# Designing a minibinder against a phenylalanine-bearing loop of an aldolase

A phenylalanine flanked by glycines sits in a surface loop of 4-hydroxy-4-methyl-2-oxoglutarate aldolase from unclassified Betaproteobacteria. This loop and its neighbors form the site for a helical minibinder of 78 residues. Every structure, gain, loss and tie described here comes from computation, and none has been measured.

Target sequence: MKYTADICDSNEKLIDAGDIRILSPVFRPFAKKQHMSGQILTVKAFEDNSLVRSSLEQQGEGRVLVVDGGASNRCALFGGALGKLAEKNDWLGVIIYGCVRDSHEIIQCNIGVWAIGTNPRKSKKMGFGEVGEAIDIRGTRIYNNEFCIADDDGILISSVDINKLI

Starting binder: MSKEDDGLSPEERRERNEEAFSKLEFVFDNNKDELDDDELDIALLFADWLLDKYGKNPKQRKRIEELKKKIEEEKRKR

Predicted starting complex, target first:
């Protein structure tokens, strides 16, 4: 199991080159899983979780869904029902740049859930957004099919497969 | 890694671009009386994101700007 701090210590050149990026420290874990590492599927959402749901309805194949929700604090993009769906469909977890809800249900899921906070209100369902496009989270550009690793100390985004890092 | 190399074929990119534009147009044109003020604000945020992403194409830019004007007009009526 590789930890974010050790990866940073051992791969300083890749960090300097921009291949490994460190997400701003605004995310908190909401599920029991305190470590996850996987390939990314990106979603851009606009207070509308239609594409979060439709993505999680597909087979996850051990991927992490990374959602740029624009740091909205007016609604939740993810909750207990989507947590069960993600677990059922073999997603490793989610990283939500936005809010979640149903914390008492999320803590029971066997997936990783990182987000910036909670909001008890549900999102809209208009179908807006895009899947698989590049996203920006607090100045970090994230491309579809890149890799992430999350633990207690933070979240790294890597253009290089985490399993191939030293 | 090239930021422009997303692995999509030209055909796949055209389809994704059209799907995104058509979704916004469809929802607004067919449901505008049922959209609340927050939903109109969200539609504008999505339009702005599409404009930033695809606005270098003159045909796409014009299409998005025309739709954005319609949404702004609907908000003004309220």
């Amino acid at each position: 199991m590789k930890y974010t701090a050790d990866i940073c210590d051992s791969n300083e050149k890749l960090i300097d080159a921009g291949d490994i990026r460190i997400l701003s420290p605004v995310f908190r874990p909401f599920a029991k899983k305190q470590h996850m590492s996987g390939q990314i599927l990106t979603v851009k959402a606009f207070e509308d979780n239609s594409l979060v749901r439709s993505s999680l309805e597909q087979q996850g194949e051990g991927r992490v869904l990374v959602v740029d929700g624009g740091a909205s604090n007016r609604c939740a993009l993810f909750g207990g029902a989507l947590g069960k769906l993600a677990e059922k469909n073999d997603w490793l977890g989610v990283i939500i740049y936005g809010c979640v809800r149903d914390s008492h249900e999320i803590i029971q899921c066997n997936i990783g859930v990182w987000a910036i906070g909670t909001n008890p209100r549900k999102s809209k369902k208009m179908g807006f957004g895009e899947v698989g496009e590049a996203i920006d989270i607090r100045g970090t550009r994230i491309y579809n099919n890149e890799f992430c690793i999350a633990d207690d100390d933070g979240i790294l985004i890597s253009s290089v497969d985490i399993n191939k890092l030293i | 890694m090239s930021k422009e190399d997303d692995g999509l074929s030209p055909e796949e990119r055209r389809e994704r671009n059209e799907e995104a534009f058509s979704k916004l147009e469809f929802v607004f044109d067919n449901n505008k009386d049922e959209l609340d003020d927050d939903e109109l604000d969200i539609a504008l945020l999505f339009a702005d994101w599409l404009l930033d992403k695809y606005g270098k194409n003159p045909k796409q830019r014009k299409r998005i700007e025309e739709l954005k004007k319609k949404i702004e007009e609907e908000k003004r009526k309220r």

The loop phenylalanine is target Phe128, which meets binder Lys23, Leu24 and Val27 from helix 1 and Ile42, Ala43 and Phe46 from helix 2. Target Phe46 and Met126 extend this nonpolar surface. Target Arg74 and Lys124 lie toward one end, and Glu130 and Glu133 toward the other.

Each trial makes one or more replacements in the binder and is compared with the parent, the best design up to that point.

## Helix 2 and its neighbors

Trial 1, Asp38Gly, is disfavored by the calculation. Asp38, in helix 2, forms a salt bridge with target Arg74, whereas glycine makes no lasting contact. Losing the charge pair probably matters, and glycine's flexibility may also weaken the helix. The parent is kept.

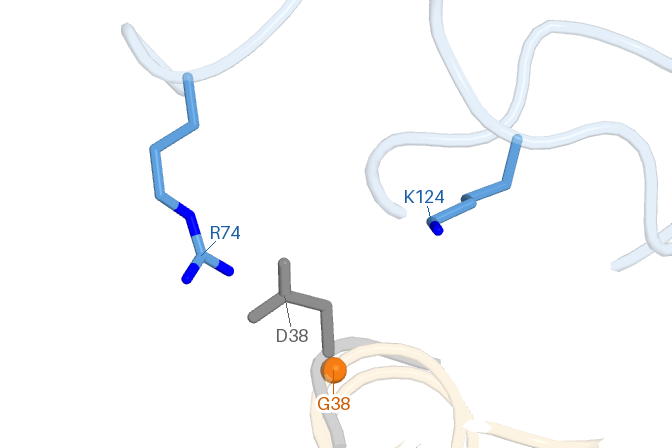
Asp38Gly near target Arg74 and Lys124, with the old side chain in gray, the new one in orange and target residues in blue. Throughout, dashed lines are the polar contacts of just the one model drawn; only those that persist from model to model count as bonds in the text.

Trial 2, Leu8Arg + Ala20Ile + Leu45Ala + Phe46Val, leaves predicted binding about the same. Arg8, in the N-terminal loop, turns a glancing contact with target Glu133 into a salt bridge and hydrogen-bonds to the backbone of target Val131. Ile20 only grazes target Phe128 and Glu130, while Ala45 still rests on target Phe46. Val46 keeps target Phe128 but gives up target Phe46 and Gly129.

Nearby, binder Trp49 picks up Gly129 and binder Asp41 pairs with Arg74, but binder Ile42 slips off both target phenylalanines. Gains may offset losses, though the individual effects cannot be separated. Nothing is carried forward.

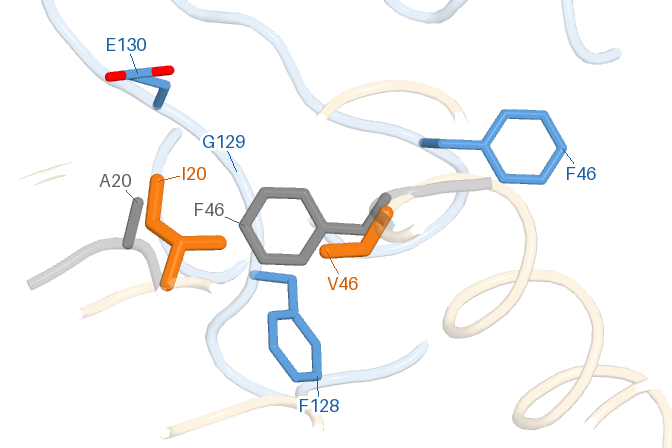
Phe46Val and Ala20Ile beside target Phe46, Phe128, Gly129 and Glu130.

In trial 3, Phe46Met is predicted to diminish binding. The binder's ring lies against target Phe46, Phe128 and Gly129. Methionine reaches the phenylalanines but misses the glycine, and binder Leu45 loses its contact with target Phe46. A flat ring probably covers this surface better than a flexible chain. Valine's apparent tolerance in trial 2 came with other changes that may have compensated. Phenylalanine stays.

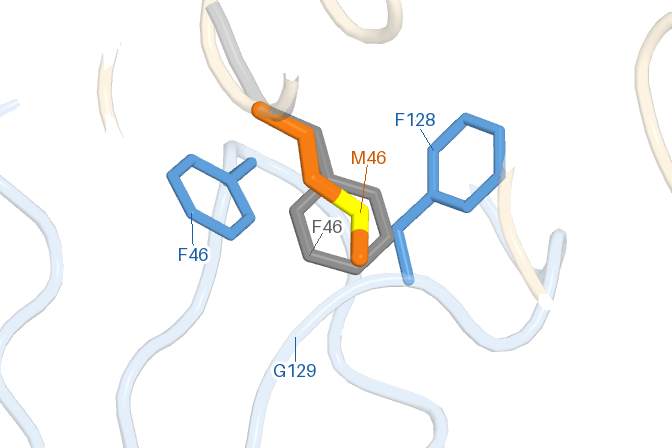
Phe46Met against target Phe46, Phe128 and Gly129.

With Lys53Tyr, trial 4 is far less likely to bind, by the model. Lys53, farther along helix 2, forms salt bridges with target Glu130 and Glu133. The tyrosine variant yields no reliable bound structure, so its contacts cannot be read. A bulky ring may fit poorly beside these carboxylates, and the replacement is dropped.

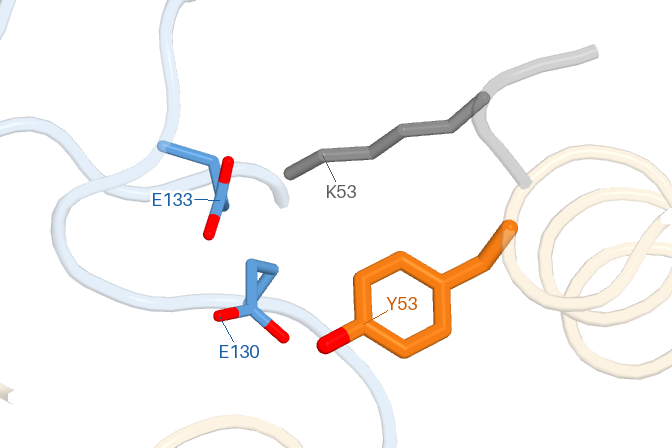
Lys53Tyr near target Glu130 and Glu133.

## Helix 3 and the edges of the site

Trial 5 makes Leu67Glu, which is superior by the score. Neither residue at this helix 3 position keeps a contact with the target, so the interface does not explain the gain. Glutamate may suit the binder's own surface better. This variant becomes the parent.

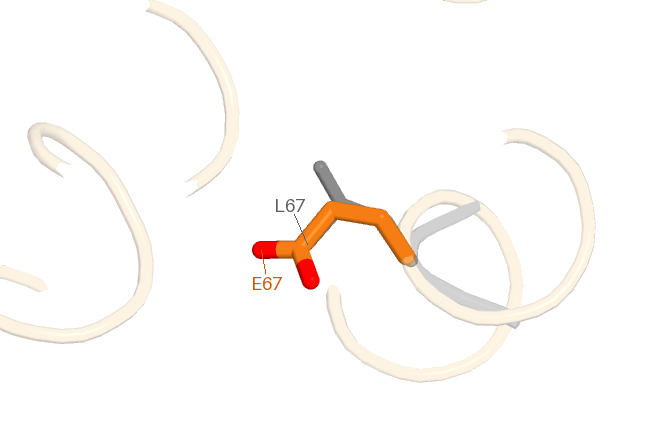
Leu67Glu, with no target residue near enough to be drawn.

The calculation strongly disfavors Glu39Phe in trial 6. In the parent, Glu39 of helix 2 lies along target Lys124 and Met126. With phenylalanine, the binder cannot be placed with confidence. A rigid ring may be too broad for a space that accepts a slimmer side chain. Glu39 is retained.

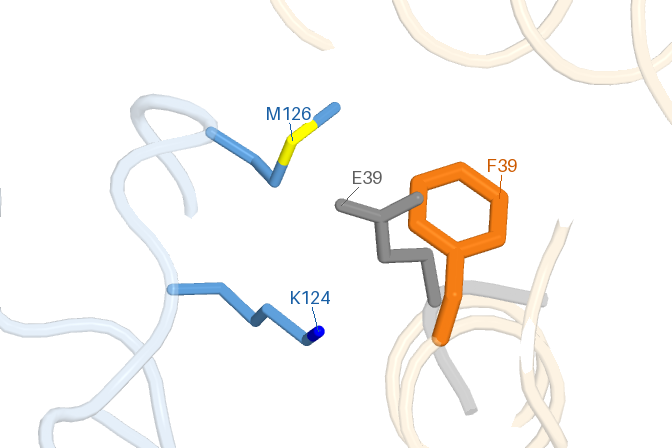
Glu39Phe beside target Lys124 and Met126.

Arg16Lys, in trial 7, is predicted to boost binding. In the parent, Arg16 of helix 1 pairs with target Glu133. Lysine keeps that salt bridge and restores a hydrogen bond to the backbone of target Val131, which arginine made in the starting design. Binder Arg13 now pairs with Glu133 as well. The smaller charged group may fit this acidic edge more easily, and Lys16 is carried forward.

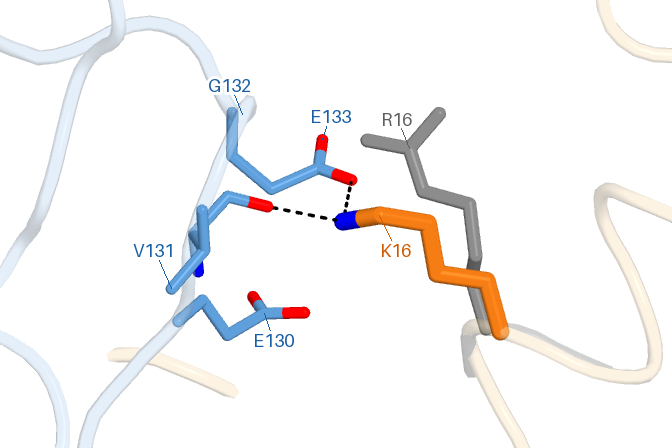
Arg16Lys alongside target Glu130, Val131, Gly132 and Glu133.

Trial 8 combines Lys3Pro + Asn17Ser + Phe21Ile + Lys53Gln and is favored by the calculation. Pro3 rests on target Tyr143, as lysine did, and binder Met1 gains packing and a backbone hydrogen bond with that tyrosine. Positions 17 and 21, in helix 1, have no persistent target contact before or after. Gln53 exchanges a salt bridge with target Glu133 for a hydrogen bond.

No single replacement can take the credit, and all four enter the parent. Still, position 53 can evidently do without a positive charge in this setting, which suggests that tyrosine's trouble involved its shape.

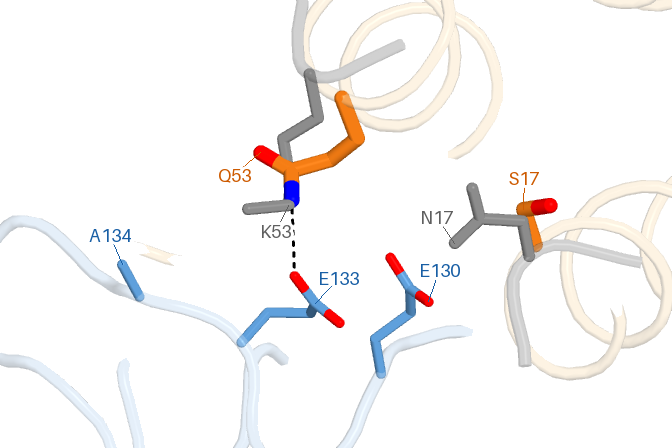
Lys53Gln and Asn17Ser, shown with target Glu130, Glu133 and Ala134.

In trial 9, Asp38Phe is inferior by the score. The ring lies against target Glu47, Arg74 and Lys124, but the salt bridge to Arg74 is gone. Touching more residues need not help: these neighbors are all charged and probably prefer a polar partner. As with glycine, the parent's aspartate prevails.

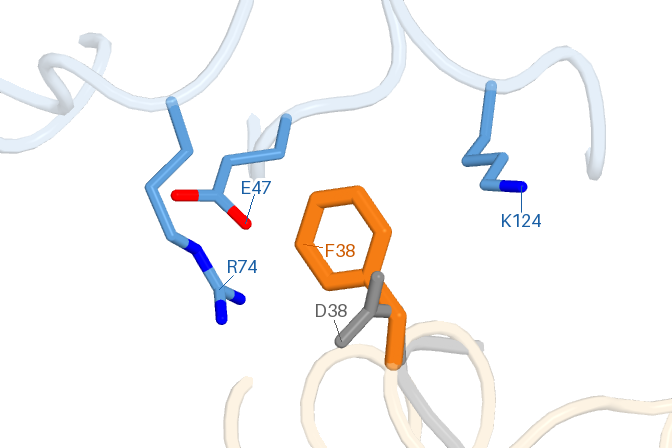
Asp38Phe among target Glu47, Arg74 and Lys124.

## The N-terminus and helix 1

Trial 10, Met1Ile + Ala20Ser + Glu39Ile + Leu45Met, is about as likely to bind as the parent, by the model. Residue 1 leaves target Tyr143 and lies against Asn145, Glu146 and Phe147. Ser20 adds a hydrogen bond to target Glu130. Ile39 preserves the packing on target Lys124 and Met126, and Met45 preserves that on target Phe46.

Binder Lys23 gains a hydrogen bond to the backbone of target Gly127, but it and Leu24 leave Phe128, and binder Lys16 loses a salt bridge to Glu130. The parent stands. In this combination at least, position 39 needs no charge, consistent with a problem of bulk for phenylalanine.

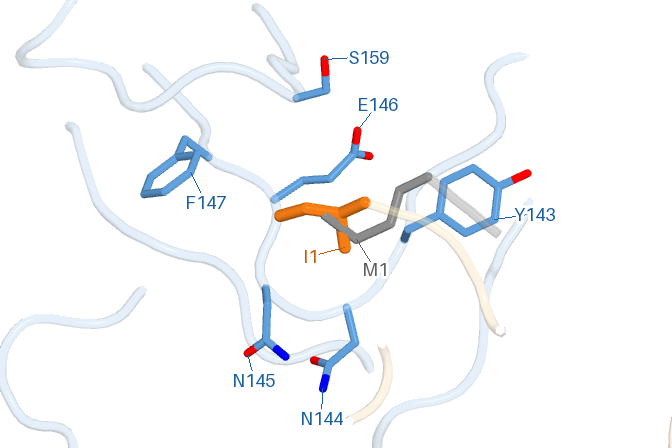
Met1Ile near target Tyr143, Asn145, Glu146 and Phe147.

The calculation is also indifferent to trial 11, Lys16Gln + Val27Gly + Asp38Gln + Leu45Ala. Gln16 hydrogen-bonds to target Glu133 in place of lysine's salt bridges and its bond to Val131. Gly27 scarcely reaches target Phe128, from which binder Lys23 and Leu24 also withdraw. Ala45 still meets target Phe46, and binder Leu35 gains target Met126.

Gln38 gives up target Arg74, instead hydrogen-bonding to Glu47 and lying against Lys124, while binder Asp41 takes over the salt bridge. That substitute pairing may explain why losing Asp38 is tolerated here. None of these replacements is kept.

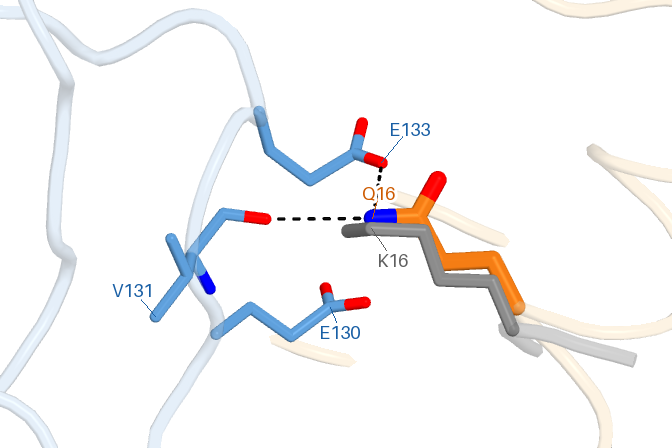
Lys16Gln beside target Glu130, Val131 and Glu133.

For trial 12, Val27Trp is predicted to diminish binding sharply. Valine touches target Phe128, and tryptophan extends to Met126 as well. Binder Lys23 gains a hydrogen bond to the backbone of target Gly127, while binder Lys16 loses Glu130. These shifts hardly account for so large a drop, but the big ring may disturb how helix 1 sits. Since glycine was tolerated in combination, excess bulk seems the greater risk. Valine remains.

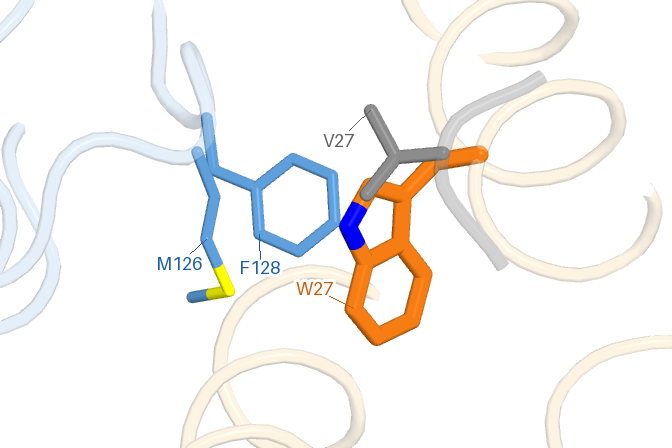
Val27Trp against target Met126 and Phe128.

## The periphery and the nonpolar center

Trial 13, Glu67Phe, is less likely to bind, by the model. Position 67 again makes no stable target contact, yet binder Met1 loses its hydrogen bond to Tyr143, Lys16 its salt bridge to Glu130, and Lys23 its contact with Gly127. The effect is presumably indirect. Glutamate, which is kept, outperforms both nonpolar residues seen here.

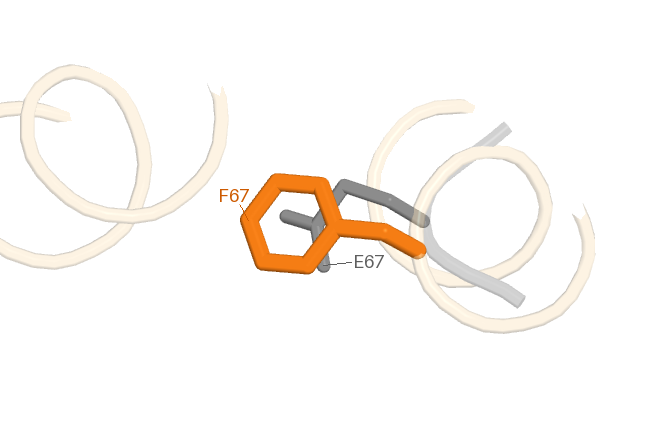
Glu67Phe, with no target residue within drawing range.

Met1Leu, in trial 14, is essentially level with the parent by the score. Leucine still packs against target Tyr143 but lacks methionine's backbone hydrogen bond and its contact with target Glu146. Together with trial 10, this suggests that the precise terminal contacts matter little. The parent is unchanged.

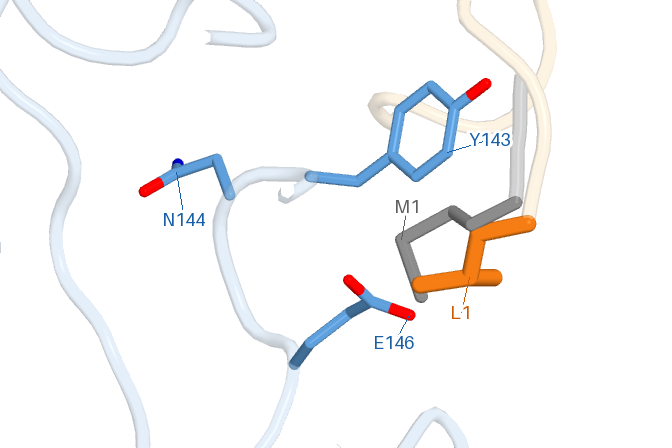
Met1Leu near target Tyr143, Asn144 and Glu146.

Trial 15 introduces Ile42Lys and is disfavored by the calculation. Ile42 spans target Phe46, Glu47, Lys124, Met126 and Phe128. Lysine keeps Phe46 and Glu47, forming a salt bridge with the latter, but loses the rest and brings its positive charge close to target Arg74. Lost nonpolar packing and repulsion probably outweigh the new pair, so isoleucine stays.

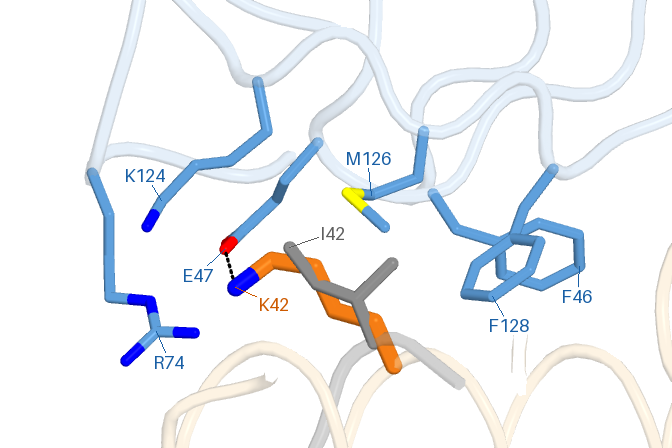
Ile42Lys among target Phe46, Glu47, Arg74, Lys124, Met126 and Phe128.

## The complete interface

The best design is that of trial 8, carrying Lys3Pro + Arg16Lys + Asn17Ser + Phe21Ile + Lys53Gln + Leu67Glu. It is far superior to the start by the score, and its interface is predicted with confidence.

Final binder: MSPEDDGLSPEERREKSEEAISKLEFVFDNNKDELDDDELDIALLFADWLLDQYGKNPKQRKRIEEEKKKIEEEKRKR

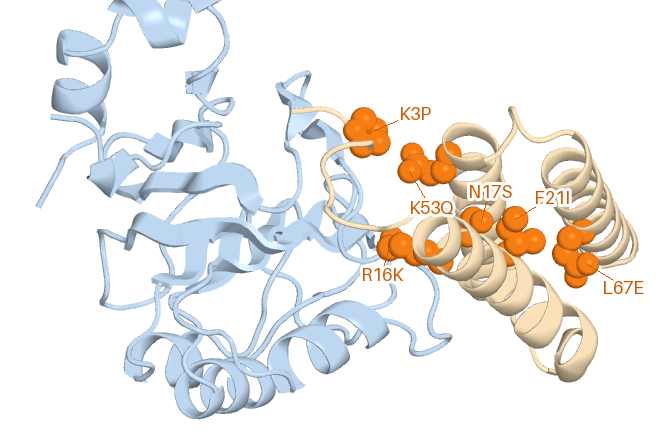
The final complex, with the target in pale blue, the binder in pale orange and side chains that differ from the start as orange spheres.

At the center, the predictions favor nonpolar side chains of the right shape over target Phe46, Met126 and Phe128: isoleucine at binder position 42, phenylalanine at 46 and a compact residue such as valine at 27. Around it, they favor an acidic partner for target Arg74, supplied by Asp38, and hydrogen-bond donors for target Glu130 and Glu133, supplied by Lys16, Trp49, Gln53 and Tyr54. Away from the target, they prefer glutamate at binder position 67, while positions 1 and 45 appear permissive.

The predictions argue against aromatic rings at binder positions 27, 38, 39, 53 and 67, against lysine at 42, and against leaving target Arg74 without a partner.